The starting design is an antibody Fv set against a loop-rich face of urease subunit beta from Haloquadratum walsbyi. All structures and binding outcomes described here are computational predictions, not measurements.

Target: MSNITPGELIPADKPVEINADRETTSVTVENTGDRPSQVGSHFHFFETNPALSFDRKSAYGMRLDIPAGTAIRFEPGCEKDVDLVAIGGDRIVKGMGGLVNGELDADETREQAFERARNADYMEEQ

Starting design: VH: QVQLVQSGAEVKKPGSSVKVSCKASGYTLTYDTIHWVRQAPGQGLEWMGEIIPRLGYTDYNQRFKGRVTITADESTSTAYMELSSLRSEDTAVYYCARQQQNEPPPFGIWGQGTLVTVSS VL: DIVMTQTPLSLSVTPGQPASISCRSSQSLVDDFYDTFLHWYLQKPGQSPQLLIYEISNRFSGVPDRFSGSGSGTDFTLKISRVEAEDVGVYYCMQDRLGPITFGQGTKLEIK

Computed backbone of the complex, before any changes:
Amino acid sequence: MSNITPGELIPADKPVEINADRETTSVTVENTGDRPSQVGSHFHFFETNPALSFDRKSAYGMRLDIPAGTAIRFEPGCEKDVDLVAIGGDRIVKGMGGLVNGELDADETREQAFERARNADYMEEQ
Amino acid sequence: QVQLVQSGAEVKKPGSSVKVSCKASGYTLTYDTIHWVRQAPGQGLEWMGEIIPRLGYTDYNQRFKGRVTITADESTSTAYMELSSLRSEDTAVYYCARQQQNEPPPFGIWGQGTLVTVSS
Amino acid sequence: DIVMTQTPLSLSVTPGQPASISCRSSQSLVDDFYDTFLHWYLQKPGQSPQLLIYEISNRFSGVPDRFSGSGSGTDFTLKISRVEAEDVGVYYCMQDRLGPITFGQGTKLEIK
């Protein structure tokens, strides 16, 4: 008889991501506010609540690397490491946090977004 | 307790303007999106536009572009919707609704509504 | 604009019986990230709309578990497993995938 434990299956649920080489990164997020903050899987992480403190520039063009329709909750005063993945599709952000509203990959869009974020206290001056 | 409290009912003549206020209590109105939605008598809901106060970001339903202006005052935690060149078809209840930035769900908290009646 | 079409437009239900409301969108409400943009609201008589279900199937805080949502793509359903008197009102689906935000025309639920 085999051999291999029956429960030792290679997962068949692999969504072999067609774009499995999408850019990823990790950031450490601290909630410096006095209220919980919750971030959904689809949200452009760069534009999250300014009470969330992290390397915000590194999150430009990124979203949480979590299952669709789910979210991460950040309790006041706590830190979490989160994994980010590059936003796919046509990479146009409209609405959301209001910092971008344009093409993510355009240099002028990115620089304007960084300036808006600094001016609105989402991140510190360099 | 988070609440949105709107200004009282108004009666307006055609061609005039109305400005409806929406005051947030229980939190500071800075980074959340405030939406405006209207409902004509016996009709459904129609999104008018939105603002993120700290950013000064606004977006409008094209149907209302040119007639609607959405503003906010952070010092009073109040958002405003002004509709100009009023017509009888603009008779409706006007609602504000909040979407907390970076969190689902959309429109989790609504104001009580403001009836605007446009008649000659 | 994404057109949202609800059926039925009116529903009369005996208390304790189930109810089902359909919503169809003119375009997919699921994006390339499989995020979802379909939400359900209830407007009780004389009240502001209130959120019931967000992102197809998540119940909002304080919403009884007799309410459930399902669907994908362009076809969505709100179910009430056992209708109670306080469920009377108009139910709206809403999409926020593409601007402008649009609502279905509403489904009025009444008690027989």

Binder residues carry the prefix H: (heavy) or L: (light) and are numbered sequentially along each chain; target residues have no prefix.

CDR-H3 occupies the centre, with H:N102 against F43, T48 and N49, and H:Q101 hydrogen-bonded to Y122 and the E47 backbone. Nearby, H:Y31 rests on P50 and Y122, H:R54 pairs with D121, and H:L55 and H:Y57 cover G98. In CDR-L1, L:F33 lies across R63, I87 and G88, while L:D35 engages S41 and H42.

## Variant 1: H:P104→L

With H:P104→L, the design scores level with the start, which remains the current lead. Proline grazes Q38 and leucine only brushes G40 and H42, so the extra hydrophobic surface appears to go unused.

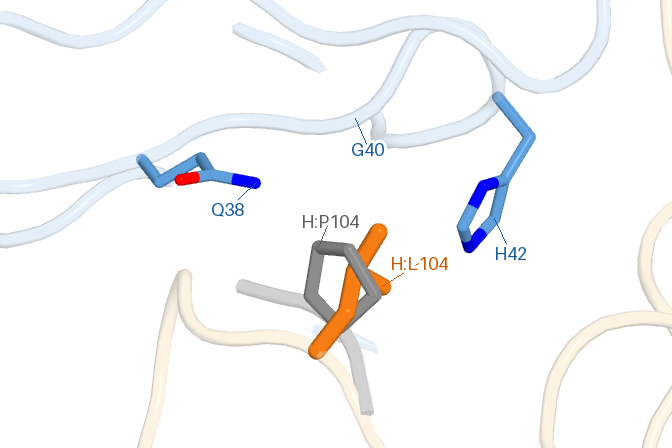
H:P104→L near Q38, G40 and H42, with the old side chain gray, the new one orange and target residues blue. Only one of the repeated predictions is pictured each time, with dashes for its possible hydrogen bonds; only those that persist from model to model count as bonds in the text.

## Variant 2: L:D35→L

The swap L:D35→L scores below the current lead. Aspartate hydrogen-bonds to S41 and the H42 backbone, which a leucine side chain cannot do. That loss is a plausible cause, although the variant cannot be placed reliably.

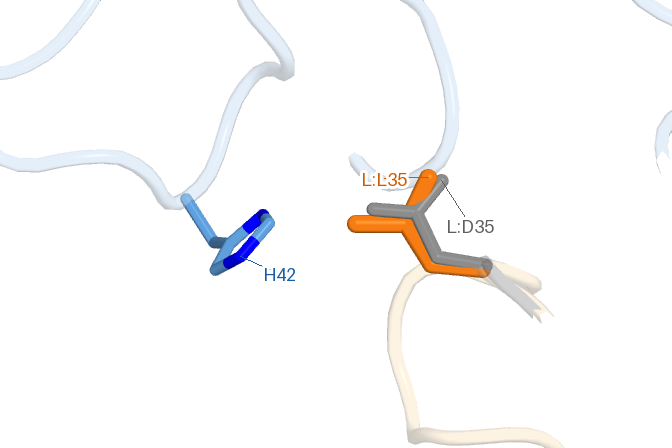
L:D35→L beside H42, with the old binder overlaid on the new pose.

## Variant 3: H:N102→E

The modelled interface deteriorates with H:N102→E. The new pose is uncertain, but the site among F43, T48 and N49 may suit a neutral amide better than a carboxylate, which is costly to remove from water.

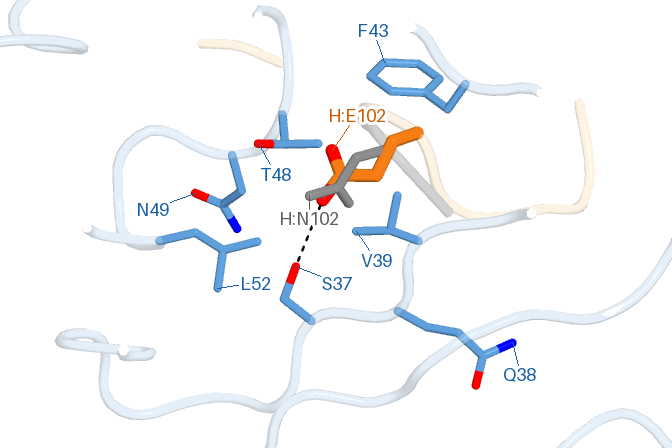
H:N102→E among S37, F43, T48 and N49.

## Variant 4: H:R54→L and H:Q101→Y

Together, H:R54→L and H:Q101→Y score far below the current lead. Leucine cannot keep arginine's salt bridge to D121, and tyrosine may not fit where glutamine links E47 and Y122. No dependable pose emerges, and neither swap can be blamed alone.

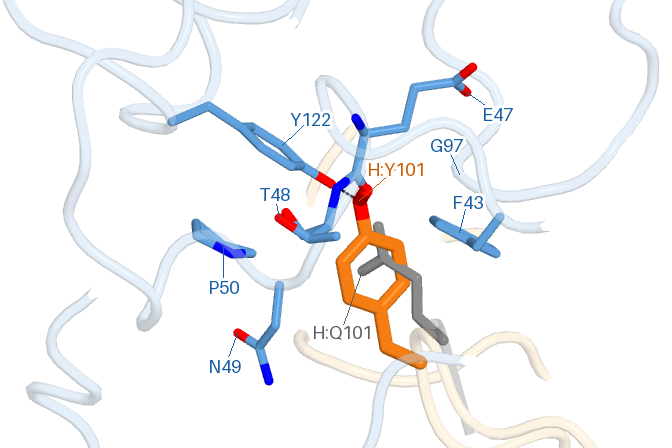
H:Q101→Y with E47, N49 and Y122.

## Variant 5: H:I52→V and L:F33→D

The modelled interface improves with H:I52→V and L:F33→D, and both are carried forward. Valine, like isoleucine, only skims G97 and G98. L:D33 exchanges aromatic packing for a salt bridge to R22, plausibly a better match for a patch that also holds R63. Elsewhere, H:N102 gains hydrogen bonds to the Q38 and N49 backbones, while L:D35 releases S41 and H42. The individual effects of the swaps remain unresolved.

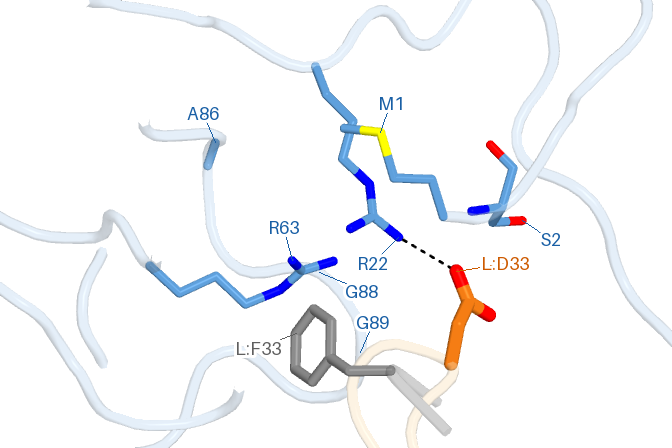
L:F33→D near R22, R63 and G88.

## Variant 6: H:E103→Y and L:D32→G

Combining H:E103→Y with L:D32→G makes little difference, and neither is kept. Tyrosine gives up glutamate's hydrogen bond to the Q38 backbone, and glycine forfeits salt bridges to R22 and R63. New contacts, including a salt bridge from H:D59 to K94, may compensate.

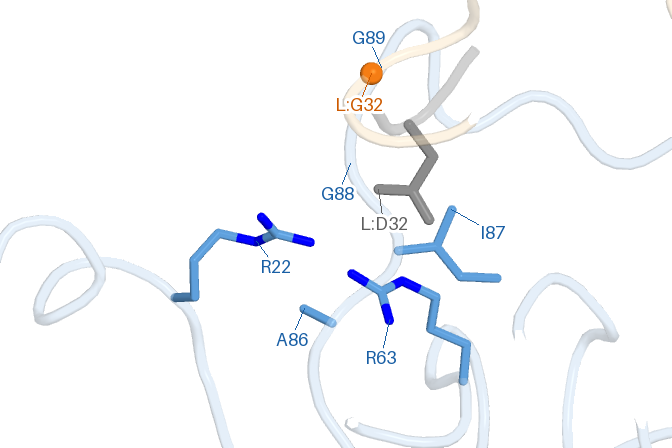
L:D32→G alongside R22, R63, G88 and G89.

## Variant 7: H:N102→E and L:D33→F

With H:N102→E and L:D33→F, the modelled interface deteriorates sharply. The pair removes both the amide bonded to S37, Q38 and N49 and the charge paired with R22. Either loss could matter, but there is no trustworthy pose to examine.

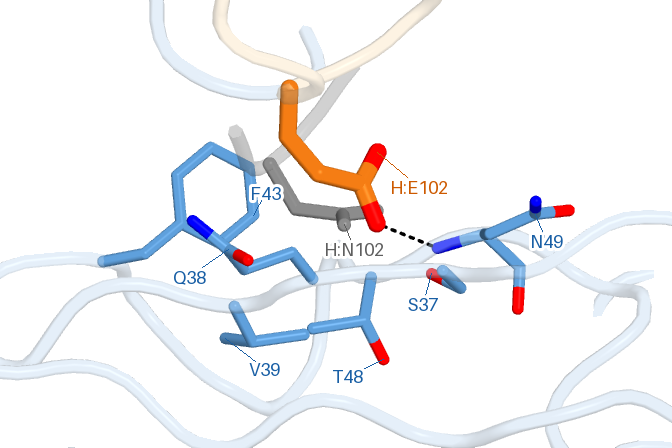
H:N102→E with S37, Q38, F43 and N49.

## Variant 8: H:T33→Y

H:T33→Y leaves the modelled interface about as good as before and is not retained. Threonine hardly reaches M96, whereas tyrosine hydrogen-bonds to N101 and the backbones of G95, M96 and G98. However, H:R54 loses its salt bridge to D121 and H:N102 its bond to S37, perhaps cancelling the gain.

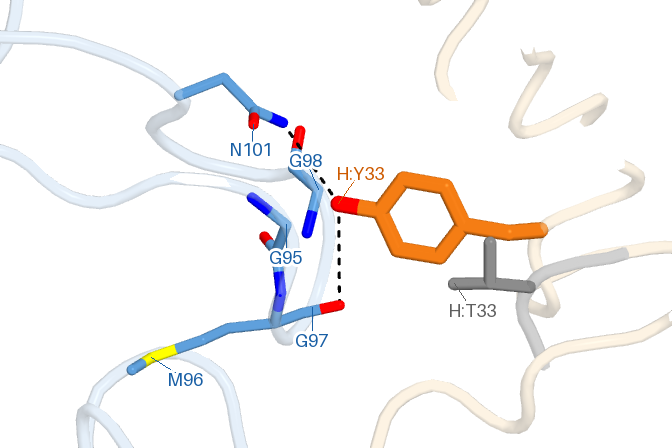
H:T33→Y beside G95, M96, G98 and N101.

## Variant 9: H:P105→I

The H:P105→I variant scores above the current lead and replaces it. Neither residue keeps a stable contact with the target, so the effect is probably indirect, perhaps through freeing the CDR-H3 backbone from proline's ring. L:D35 regains its hydrogen bond to S41 as L:Y34 withdraws from S41, H42 and R63.

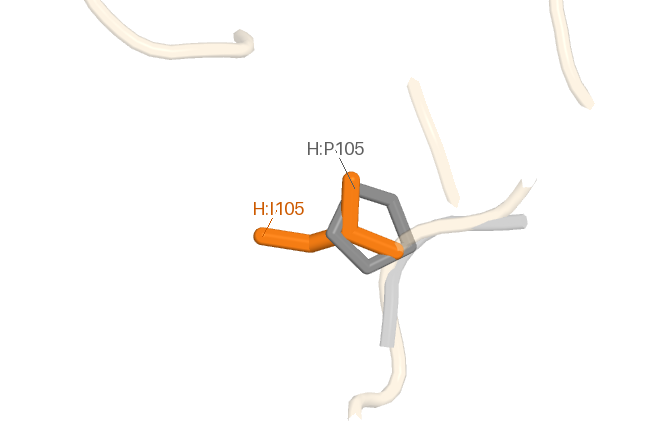
H:P105→I, with no target residue close enough to draw.

## Variant 10: H:N102→Y

H:N102→Y falls far below the current lead. The pose shifts, and tyrosine lies against R35 and N49, abandoning asparagine's packing with V39, F43 and T48 and its main-chain bond to G40. Neighbouring H:Q101 loses its bonds to E47 and Y122, suggesting that the disturbance spreads along the loop.

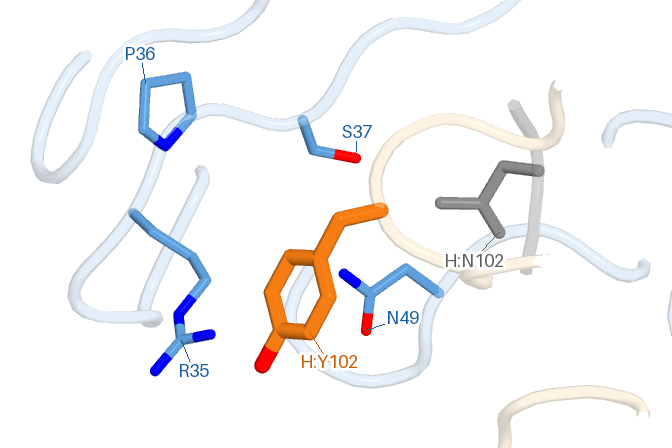
H:N102→Y near R35, S37 and N49, with the old binder overlaid on the new pose.

## Variant 11: H:Y31→M and L:Y34→L

The pair H:Y31→M and L:Y34→L roughly matches the current lead, which stays. Methionine settles on N49 and A51 instead of P50 and Y122, and H:D32 gains a salt bridge to R35, so this edge seems to allow alternative arrangements. At position L:34, either residue merely grazes A68.

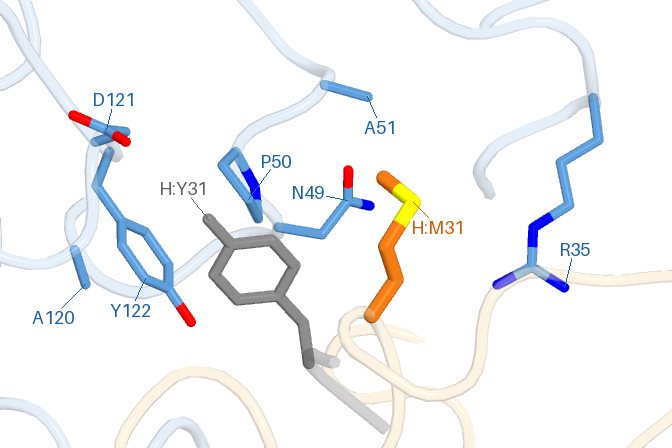
H:Y31→M among N49, P50, A51 and Y122.

## Variant 12: L:D33→Y

After L:D33→Y, the modelled interface deteriorates. Tyrosine still lies against R63 and hydrogen-bonds to the backbones of A86 and G88, but the R22 salt bridge disappears. Charge pairing therefore seems more valuable here than aromatic surface, consistent with variant 5.

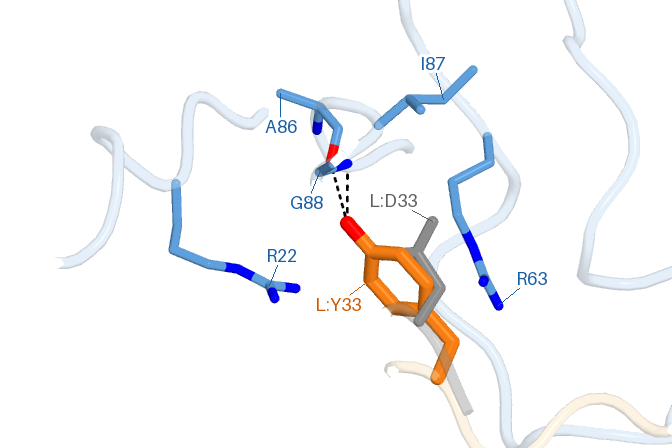
L:D33→Y with R22, R63, A86 and G88.

## Variant 13: L:Y34→G

L:Y34→G improves the modelled interface and joins the current lead. Both residues make only glancing contact with A68, so local contacts do not explain the result. Glycine may let neighbouring loops settle, since H:E103 gains a hydrogen bond to the Q38 backbone and H:P104 now rests against Q38.

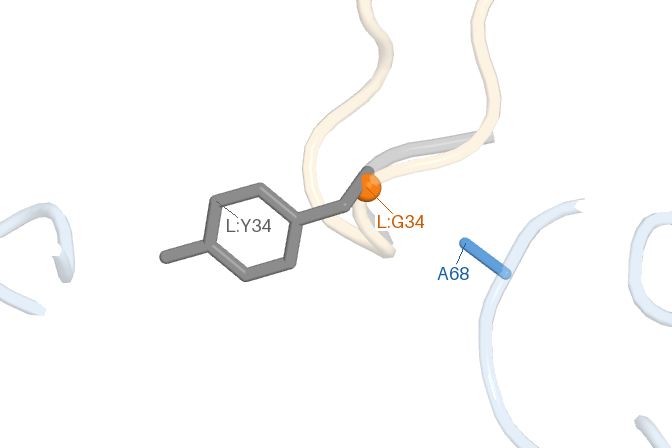
L:Y34→G next to A68.

## Variant 14: H:L55→T and L:D35→F

A variant carrying H:L55→T and L:D35→F scores below the current lead. Threonine keeps contact with G98 but loses L99. Phenylalanine covers S41, H42, R63 and A68, yet cannot reproduce aspartate's hydrogen bonds to S41 and the G69 backbone.

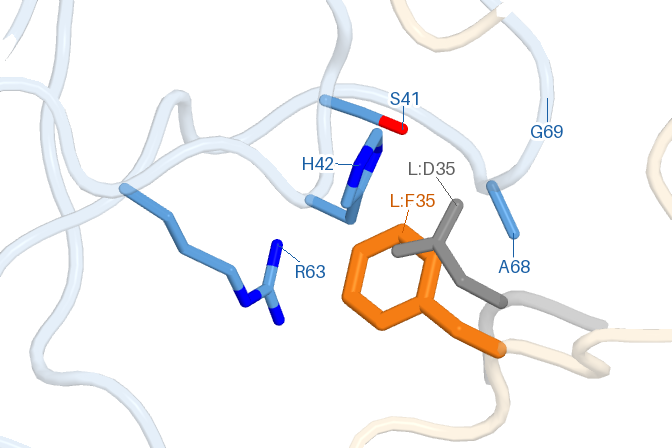
L:D35→F among S41, H42, R63, A68 and G69.

## Variant 15: H:L55→T

Alone, H:L55→T scores on a par with the current lead and is not adopted. The L99 contact is again lost, apparently at little cost. This points to L:D35→F as the liability in the preceding variant, in line with the earlier leucine result at L:35.

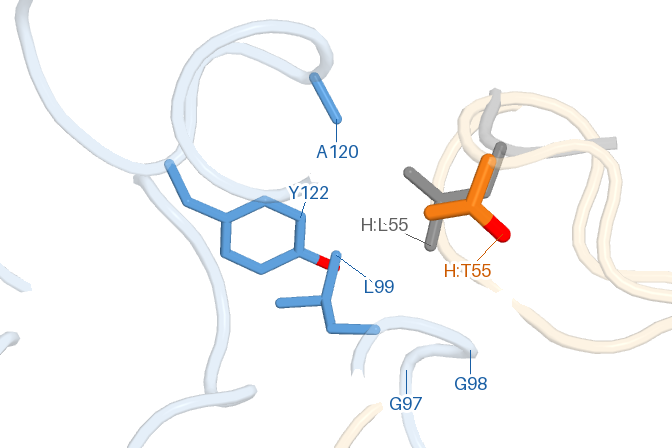
H:L55→T near G97, G98 and L99.

## Variant 16: H:N102→W

The modelled interface holds steady with H:N102→W, leaving the current lead in place. Tryptophan loses asparagine's side-chain hydrogen bonds, but preserves the G40 main-chain bond and the packing against V39, F43 and T48, and extends over N49 and P50. Broader packing may offset the lost bonds, and size alone cannot explain the tyrosine result.

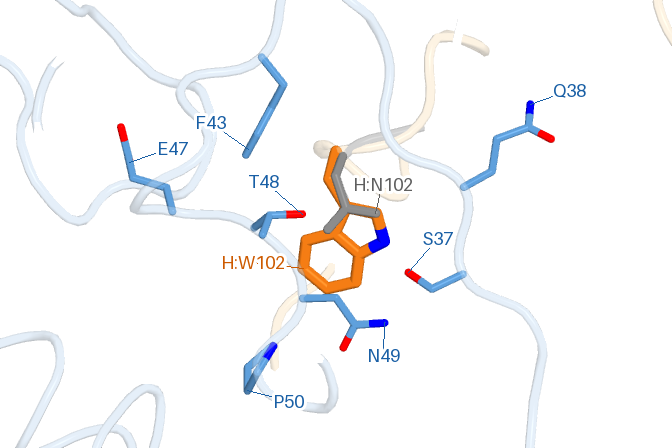
H:N102→W with F43, T48, N49 and P50.

## The resulting design and the target's preferences

Variant 13 is the best overall, carrying H:I52→V, H:P105→I, L:F33→D and L:Y34→G. It scores far above the start, and its interface is predicted with confidence.

Final design: VH: QVQLVQSGAEVKKPGSSVKVSCKASGYTLTYDTIHWVRQAPGQGLEWMGEIVPRLGYTDYNQRFKGRVTITADESTSTAYMELSSLRSEDTAVYYCARQQQNEPIPFGIWGQGTLVTVSS VL: DIVMTQTPLSLSVTPGQPASISCRSSQSLVDDDGDTFLHWYLQKPGQSPQLLIYEISNRFSGVPDRFSGSGSGTDFTLKISRVEAEDVGVYYCMQDRLGPITFGQGTKLEIK

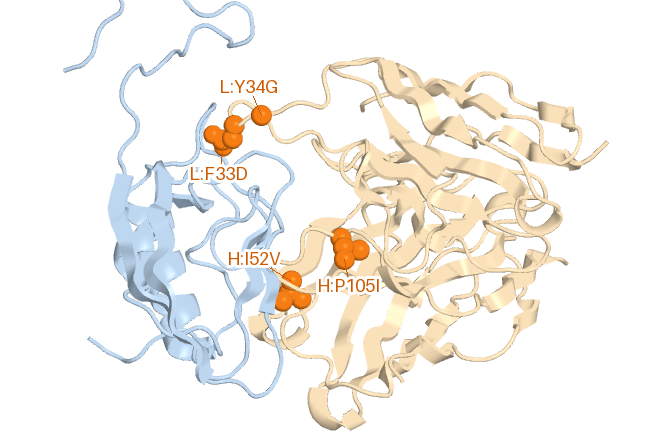
The final complex, with the target pale blue, the binder pale orange and side chains that differ from the start as orange spheres.

The predictions favor a CDR-H3 seated against V39, F43 and T48, with a main-chain bond to G40. Asparagine at H:102 provides this along with side-chain hydrogen bonds; tryptophan is tolerated, while glutamate and tyrosine are disfavored. H:Q101 adds polar links to E47 and Y122, although its own contribution is not isolated. H:Y31, H:L55 and H:Y57 supply flanking packing, with some latitude at the first two.

On the light chain, the predictions favor aspartate at L:33, facing R22, and at L:35, facing S41 and the G69 backbone. Aromatic or hydrophobic replacements that sacrifice these polar contacts are best avoided. Isoleucine at H:105 and glycine at L:34 are also preferred despite little direct contact, probably because they help the contacting loops fit.